The target is a Big-1 domain-containing protein from a Gemmatimonadota bacterium.

Target sequence: MGTAKAGCCCRAQPTVNSVHGDLIHGEKGVHRTMIRARAEVGWRRSVAVGISVLALVGCTLTTDAPRPHILGYISGDLQTAAAGTALADPLTVIVIDQYGNALSNVTVNWAVVSGGGTLSAPATPSDLNGVAQVTYTAGPTAGSATITATVAGVGTLTFTATIT

Starting minibinder: DSEALKYFKKIVKKIKEYLKENDIPAEIDESERYSYKIEKEGDKYYFYVLDEDGEILMRLVYNQ

Computed backbone of the complex, before any changes:
Amino acid sequence: MGTAKAGCCCRAQPTVNSVHGDLIHGEKGVHRTMIRARAEVGWRRSVAVGISVLALVGCTLTTDAPRPHILGYISGDLQTAAAGTALADPLTVIVIDQYGNALSNVTVNWAVVSGGGTLSAPATPSDLNGVAQVTYTAGPTAGSATITATVAGVGTLTFTATIT
Amino acid sequence: DSEALKYFKKIVKKIKEYLKENDIPAEIDESERYSYKIEKEGDKYYFYVLDEDGEILMRLVYNQ
């Protein structure tokens, strides 16, 4: 029985891969990369709702657990510090799940890619607001430093600092 | 126009609300005069919020 599928249609919509890109007003051309963040969830596939139990367990019973989906830049890029001193503001990102909500307890990995210096921690978790931060202290050499924030499975954002 | 743009605009709105409610400093402000840009690089997607001068106020990255 493909009927087992009737219940197994509890898989939420597959990953968001059916997309409808939009034109970006102002600057440039259109990128056809669409994210269809639909939480319209298994409702429409809940056929063969076995009596009461299947109705409760049908494809509408649960949605996929929240997972890291978007990593967003918030603040702290393009700062300047004297060599050996910390940037005035922390480097700040936010983690968002596939439903558009802030997601806590996600590890954000920080790395100094160039320019030297140190970070207050190599990784920080996102807080209850989905926000993760780190402090960067400039190294001894004037120039430009590049720091990255990475969330596994999502991507990487880059920060640049100037060391004087 | 598209569903992707609507989705990301909603995400940006939620982030702005979070930032304001928690007094988190950010470059994006209360202005609603933004331009938006979506780029794909390899398997990653970037969504940008730009001010009227084309400066980037917010960057989101997503992996499909």

All structures and binding effects here are computed predictions, not laboratory measurements.

The starting binder is the first reference, the design to beat. How does a candidate with the swaps Glu3Asp + Ile15Tyr + Arg59Ile compare?

Prediction: Computed binding goes down sharply, and no reliable pose emerges. In the reference, helix residue Ile15 rests on target Ile94 and Ile96, where tyrosine may be too bulky. Strand residue Arg59 pairs its backbone with target Tyr73 and forms a salt bridge to target Asp77, which isoleucine cannot make. Position 3 has no steady contact.

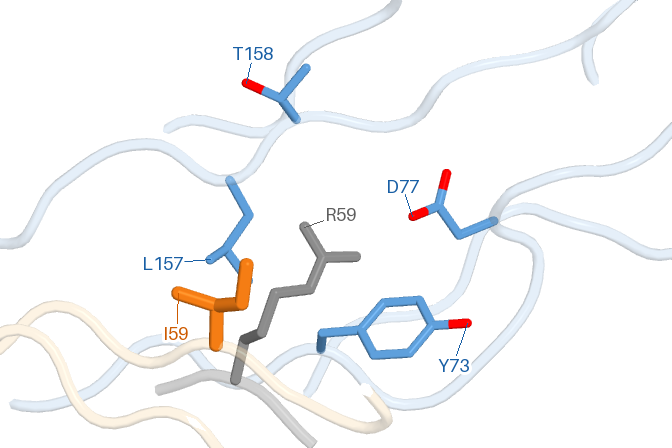
Arg59Ile overlaid on the reference pose near target Tyr73 and Asp77, with the old side chain gray, the new one orange and target residues blue. These views use one predicted model apiece and draw its polar contacts as dashes; a bond that most other predictions lack is treated as absent in the text.

What happens with Ile11Tyr + Tyr36Leu + Lys37Asp + Met58Val?

Prediction: Predicted binding is greatly reduced, with no dependable placement. Helix residue Ile11 fits against target Ile70, Ile96 and Gly100, a spot a phenol ring could crowd. Met58 only grazes target Tyr73, and positions 36 and 37 lack steady contacts, though those swaps could disturb the binder's fold.

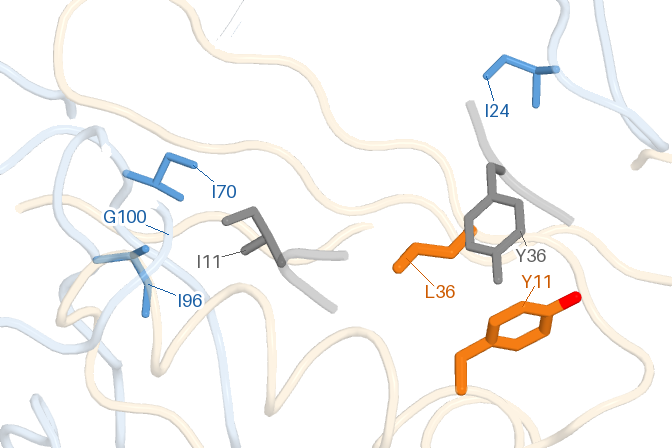
Ile11Tyr and Tyr36Leu overlaid on the reference pose, with target Ile24, Ile70, Ile96 and Gly100.

How does Asp1Ser + Glu27Asp fare?

Prediction: This pair is expected to enhance affinity and becomes the reference. The pose shifts. Loop residue Asp27 keeps glutamate's hydrogen bond and packing with target Tyr73, and adds contact with target Ser75 and a backbone hydrogen bond to target Ile74. The shorter acid plausibly lets the loop draw nearer the target strand, though it is not tested alone. Position 1 gives up only a faint touch.

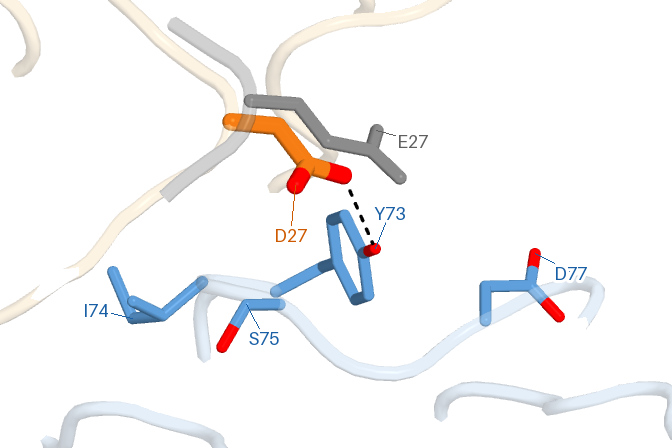
Glu27Asp beside target Tyr73, Ile74, Ser75 and Asp77.

What is the effect of Ile15Trp + Val61Ile + Tyr62Ser?

Prediction: Computed binding drops steeply, leaving the pose uncertain. Tryptophan may overfill the space by target Ile94 and Ile96. Strand residue Val61, backbone-paired with target Leu71 and nestled against target Gly155 and Leu157, also grows. Serine removes the ring that covers target His69 and Ile70. Any of these could be responsible.

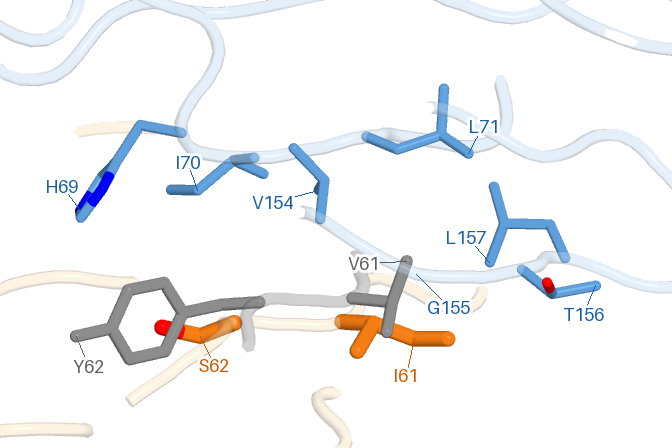
Val61Ile and Tyr62Ser overlaid on the reference pose, near target His69, Ile70, Leu71 and Leu157.

Where does Ala4Ile + Ile15Leu + Ile56Pro land?

Prediction: Predicted binding is improved, and all three swaps carry forward. Leu15 meets target Ile94 and Ile96 as isoleucine did, but the pose shifts and binder Tyr18 now reaches Ile94 too. Leucine keeps the same hydrophobic volume and suits a helix better, which may help. Positions 4 and 56 make no steady contact, yet could contribute through the fold.

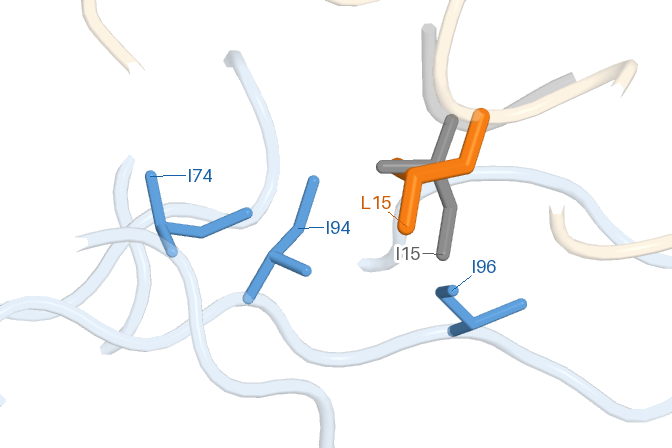
Ile15Leu with target Ile74, Ile94 and Ile96.

What follows from Ser2Asp + Leu57Pro + Tyr62Ala?

Prediction: The candidate is expected to reduce affinity greatly, and it finds no trustworthy pose. Ser2 has no steady contact and loop residue Leu57 only brushes target Tyr73. Tyr62 lies against target His69 and Ile70, so cutting it to a methyl group is the likeliest cause.

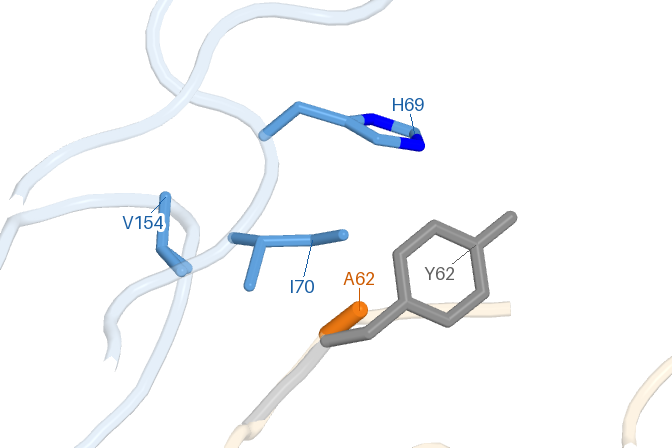
Tyr62Ala overlaid on the reference pose beside target His69, Ile70 and Val154.

How does the binder respond to Tyr18Ile + Ala26Ser?

Prediction: Computed binding goes far down. Helix residue Tyr18 spans target Ile94, Ala102 and Asn129, hydrogen bonding to the Asn129 backbone. Isoleucine, shorter and without a hydroxyl, only skims them. In the shifted pose binder Ile24 loses target Val131, although binder Asn22 gains a hydrogen bond to Asn129. Position 26 is marginal before and after, so the missing tyrosine probably matters more.

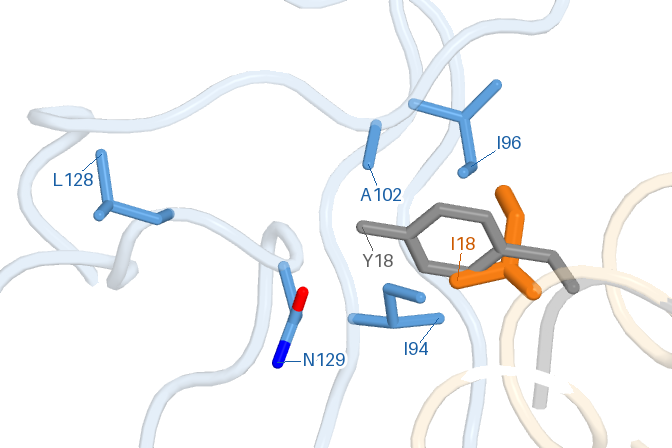
Tyr18Ile among target Ile94, Ile96, Ala102 and Asn129.

And Tyr18Leu + Asp27Lys?

Prediction: There is a large fall in predicted binding. Leu18 retains only target Ala102. Lys27 holds none of aspartate's contacts with target Tyr73, Ile74 and Ser75, and binder Ile24 leaves target Val131 as the pose moves. Helix and loop both lose hydrogen bonds, so the cost may be shared.

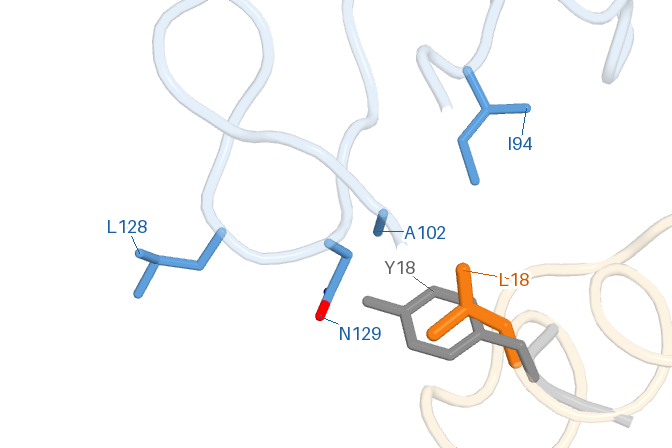
Tyr18Leu with target Ile94, Ala102, Leu128 and Asn129.

What does Tyr7Trp + Leu15Tyr + Pro25Ala + Lys44Arg do?

Prediction: Predicted binding is much reduced, without a credible pose. Helix residue Tyr7 hydrogen bonds to target His69 and leans on target Ile70, a geometry tryptophan may not reproduce. Position 15 again receives a ring that could crowd target Ile94 and Ile96. Pro25's light contacts and Lys44's contact with target Gly155 are also at stake.

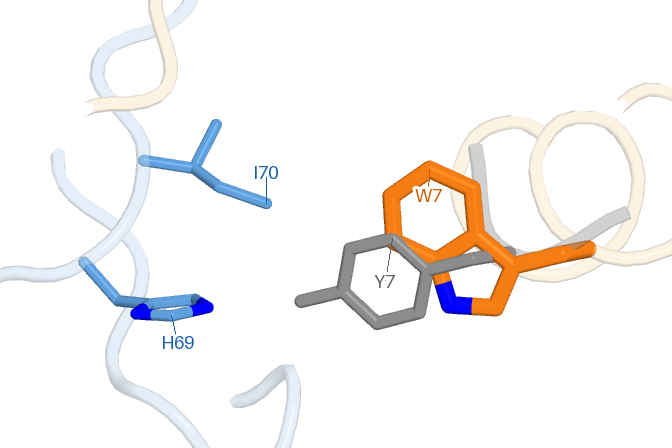
Tyr7Trp overlaid on the reference pose next to target His69 and Ile70.

How does Pro25Tyr + Asp27Phe + Leu57Ala compare with the reference?

Prediction: Computed binding falls heavily, and the placement is unresolved. Phenylalanine's side chain cannot supply Asp27's hydrogen bond to target Tyr73. Pro25 only grazes target Ile74 and Ser75, but replacing it may loosen the same loop. Leu57 has little contact to lose.

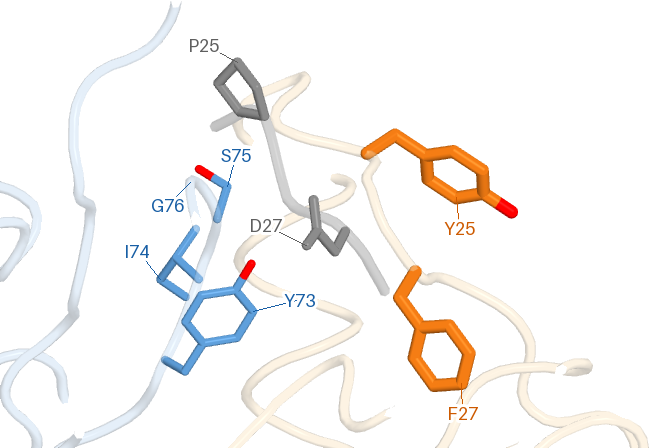
Asp27Phe and Pro25Tyr overlaid on the reference pose along target Tyr73 to Gly76.

What comes of Tyr18Leu + Asp27Tyr + Lys44Leu?

Prediction: These swaps are expected to reduce affinity severely, and no convincing complex forms. Leucine cannot make Tyr18's hydrogen bond to target Asn129, while tyrosine may be too large for Asp27's place beside target Tyr73 and Ser75. The part played by Lys44, next to target Gly155, cannot be separated.

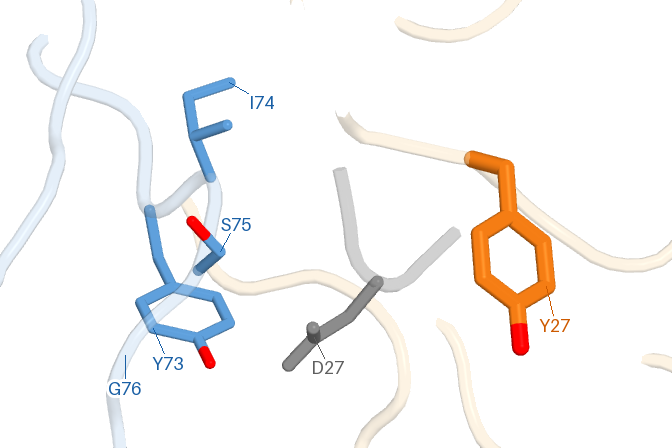
Asp27Tyr overlaid on the reference pose by target Tyr73, Ile74 and Ser75.

What about Ala26Ser + Lys44Thr + Pro56Ile + Tyr62Arg?

Prediction: Predicted binding is essentially unchanged, so the reference stays. Arg62 covers target His69 and Ile70 as tyrosine does, suggesting that a long side chain can stand in for the ring. Thr44 trades target Gly155 for a faint touch on target Val154, and binder Asn63 loses its hydrogen bond to target Gly153 as the pose shifts. Ser26 and Ile56 have no steady contacts.

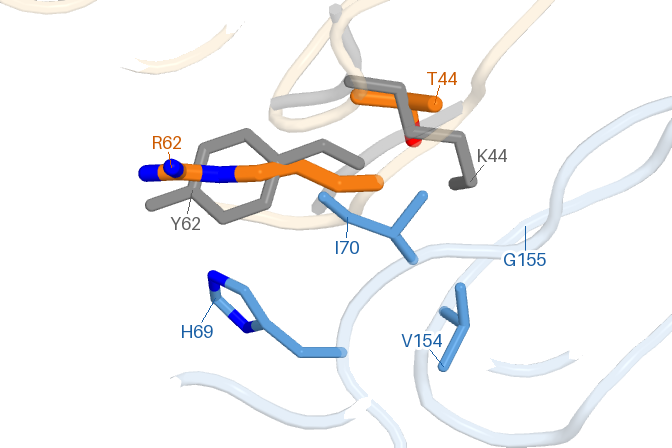
Tyr62Arg and Lys44Thr with target His69, Ile70, Val154 and Gly155.

How does Asn22Asp + Arg59Thr + Leu60Tyr + Val61Ile turn out?

Prediction: Computed binding goes down by a wide margin, with no reliable pose. Three swaps hit the binder strand that pairs with the target. Threonine cannot form Arg59's salt bridge to target Asp77, and larger residues at 60 and 61, against target Ile70 and Leu71, may push the backbones apart. Asn22 merely brushes target Asn129.

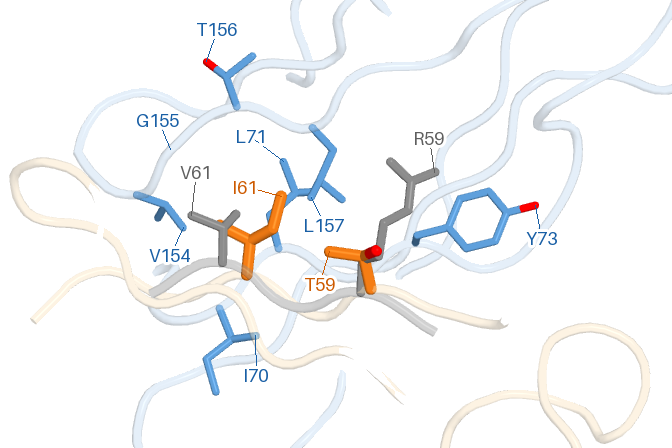
Val61Ile and Arg59Thr overlaid on the reference pose, near target Leu71, Tyr73 and Leu157.

What is expected of Tyr7Met + Ile24His + Arg59Met + Tyr62His?

Prediction: A large loss of computed binding results, and the pose is indeterminate. Methionine lacks both Tyr7's hydroxyl for target His69 and Arg59's charge for target Asp77. Histidine puts a more polar group where loop residue Ile24 meets target Asn129 and Val131, and shortens position 62. No single swap can be blamed.

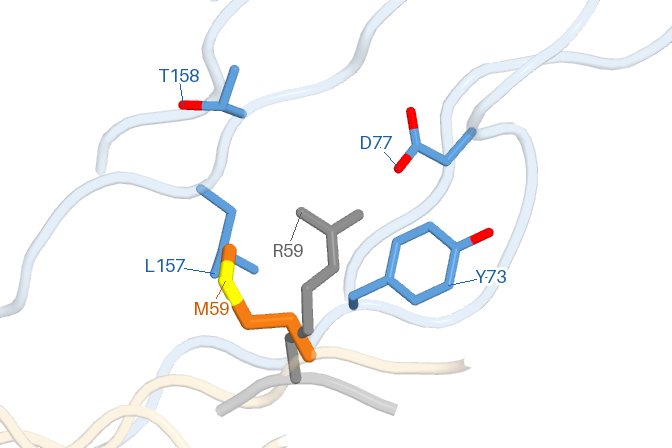
Arg59Met overlaid on the reference pose with target Tyr73, Asp77 and Thr158.

How does Tyr7Ala + Tyr18Phe + Leu19Ala + Tyr46Lys perform?

Prediction: Predicted binding is strongly reduced, and the binder has no settled position. The helix loses the hydroxyls that bond to target His69 and Asn129, while the alanines remove bulk facing target Ile70 and Ile74. Strand residue Tyr46 only skims target Thr156. With so much changed, the value of Tyr18's hydroxyl alone stays unknown.

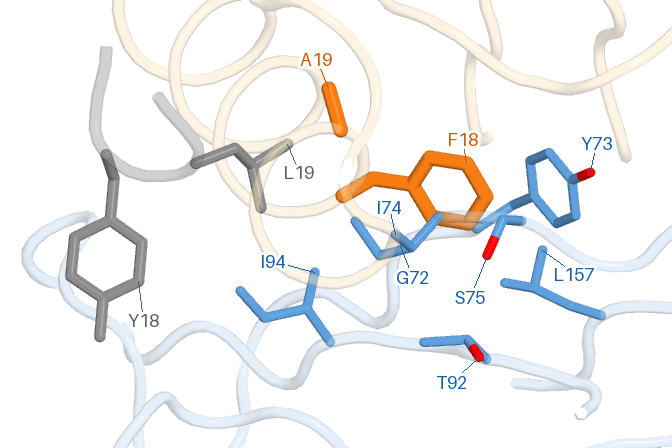
Tyr18Phe and Leu19Ala overlaid on the reference pose, near target Ile74 and Ile94.

What results from Ser2Asp + Pro56Val + Leu57Pro + Asn63Arg?

Prediction: Computed binding goes up, making this the new reference. Arg63, at the end of the pairing strand, exchanges asparagine's hydrogen bond to target Gly153 for packing there and keeps target Val154. In the shifted pose Val56 grazes target Tyr73, Pro57 grazes Tyr73 and Ile74, and Asp2 has no steady contact. These small changes do not clearly explain the gain. Since Ser2Asp and Leu57Pro are tolerated here, Tyr62Ala probably caused their earlier setback.

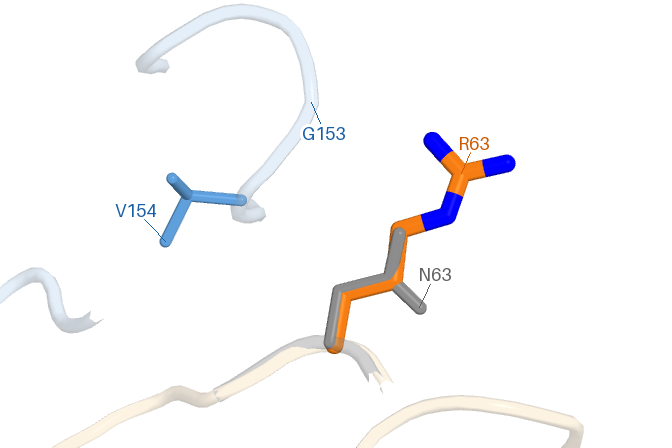
Asn63Arg beside target Gly153 and Val154.

What does Phe8Leu + Asn22Asp + Pro57Arg + Leu60Val bring?

Prediction: The set is expected to reduce affinity substantially, and it yields no dependable pose. Valine may be too short to keep Leu60's contact with target Ile70. Phe8 has no steady target contact in this reference but could support the binder's core. Asn22 and Pro57 touch the target only lightly, so the cause is unclear.

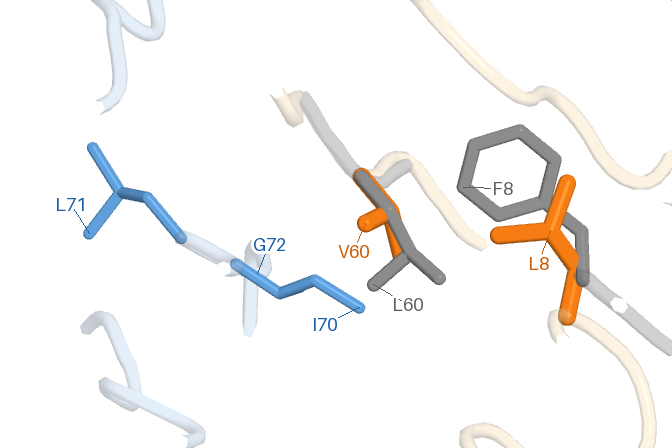
Leu60Val and Phe8Leu with target Ile70, Leu71 and Gly72.

How does Tyr18Leu + Asp27Lys + Arg63Asn fare against this reference?

Prediction: Predicted binding is reduced, though less drastically than with the earlier Tyr18Leu + Asp27Lys. Leu18 only skims Tyr18's partners. Lys27 keeps the backbone bond to target Ile74 and contact with target Ser75, but loses target Tyr73. Asn63 pairs its backbone with target Val154, and binder Asn22 settles against target Asn129. The retained backbone pairing may soften the loss.

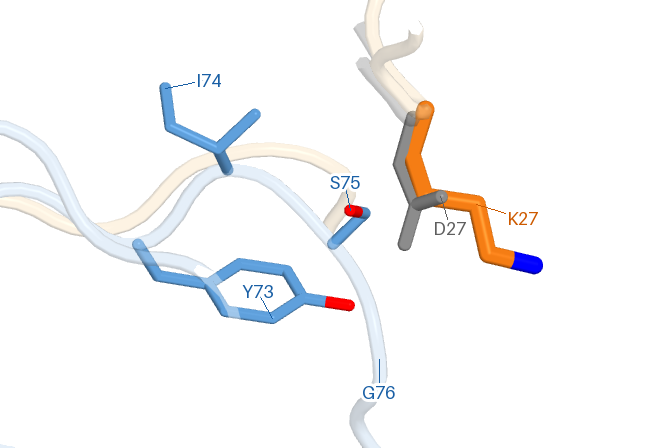
Asp27Lys along target Tyr73, Ile74, Ser75 and Gly76.

What happens with Ile11Val + Tyr46Lys?

Prediction: Computed binding goes down markedly. Val11 still meets target Ile70, and Lys46 gives up only a faint touch on target Thr156. Elsewhere, however, binder Lys44 loses target Gly155 and binder Val61 no longer packs against target Leu71. Tyr46 may brace the binder's sheet, or the smaller valine may loosen the fit; the pair does not distinguish these.

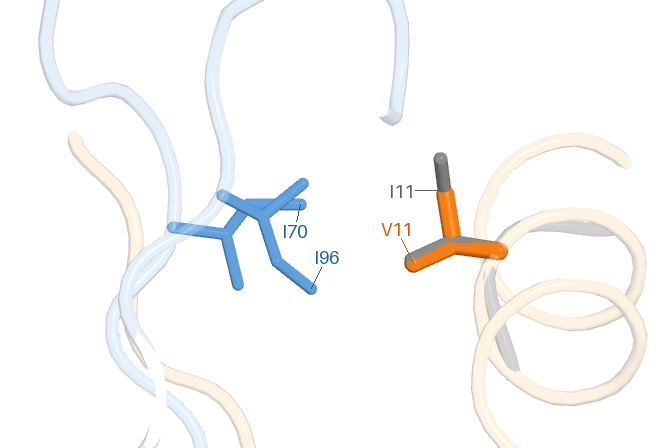
Ile11Val near target Ile70 and Ile96, with the reference binder overlaid on the candidate's pose.

The best design overall is the candidate made with Ser2Asp + Pro56Val + Leu57Pro + Asn63Arg. Its interface is confidently modelled, and its predicted binding is greatly improved over the start, from which it differs by Asp1Ser + Ser2Asp + Ala4Ile + Ile15Leu + Glu27Asp + Ile56Val + Leu57Pro + Asn63Arg.

Final sequence: SDEILKYFKKIVKKLKEYLKENDIPADIDESERYSYKIEKEGDKYYFYVLDEDGEVPMRLVYRQ

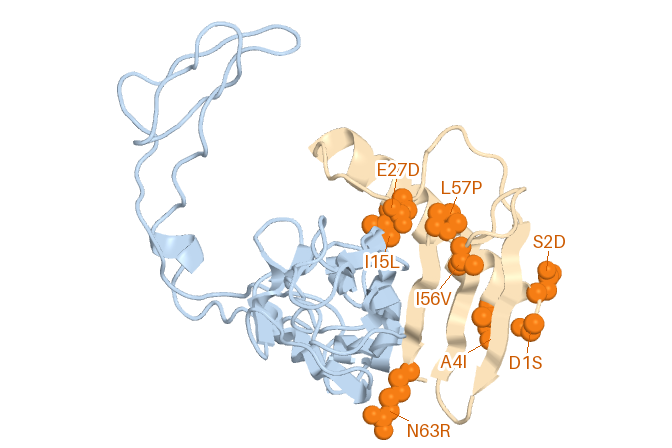
The final complex, with the target pale blue, the binder pale orange and side chains that differ from the start as orange spheres.

Against this target, the predictions favor a binder that pairs a strand with target Leu71 and Tyr73 and lays a helix over target Ile70, Ile94 and Ile96. On the strand, they favor Arg59 for the salt bridge to target Asp77, aliphatic Leu60 and Val61, and a long side chain at 62, tyrosine or arginine, across target His69 and Ile70. On the helix, they favor medium aliphatic residues at 11, 15 and 19, with tyrosines at 7 and 18 to hydrogen bond to target His69 and Asn129. In the loop, they favor hydrophobic Ile24 against target Val131 and a short acid at 27 beside target Tyr73.

The changes to avoid are aromatic rings at 11, 15 or 27, lysine at 27 or 46, aliphatic replacements for Tyr18, loss of the charge at 59 and small residues at 62. Every candidate combines several swaps, so each of these preferences is an inference from the pattern of predictions.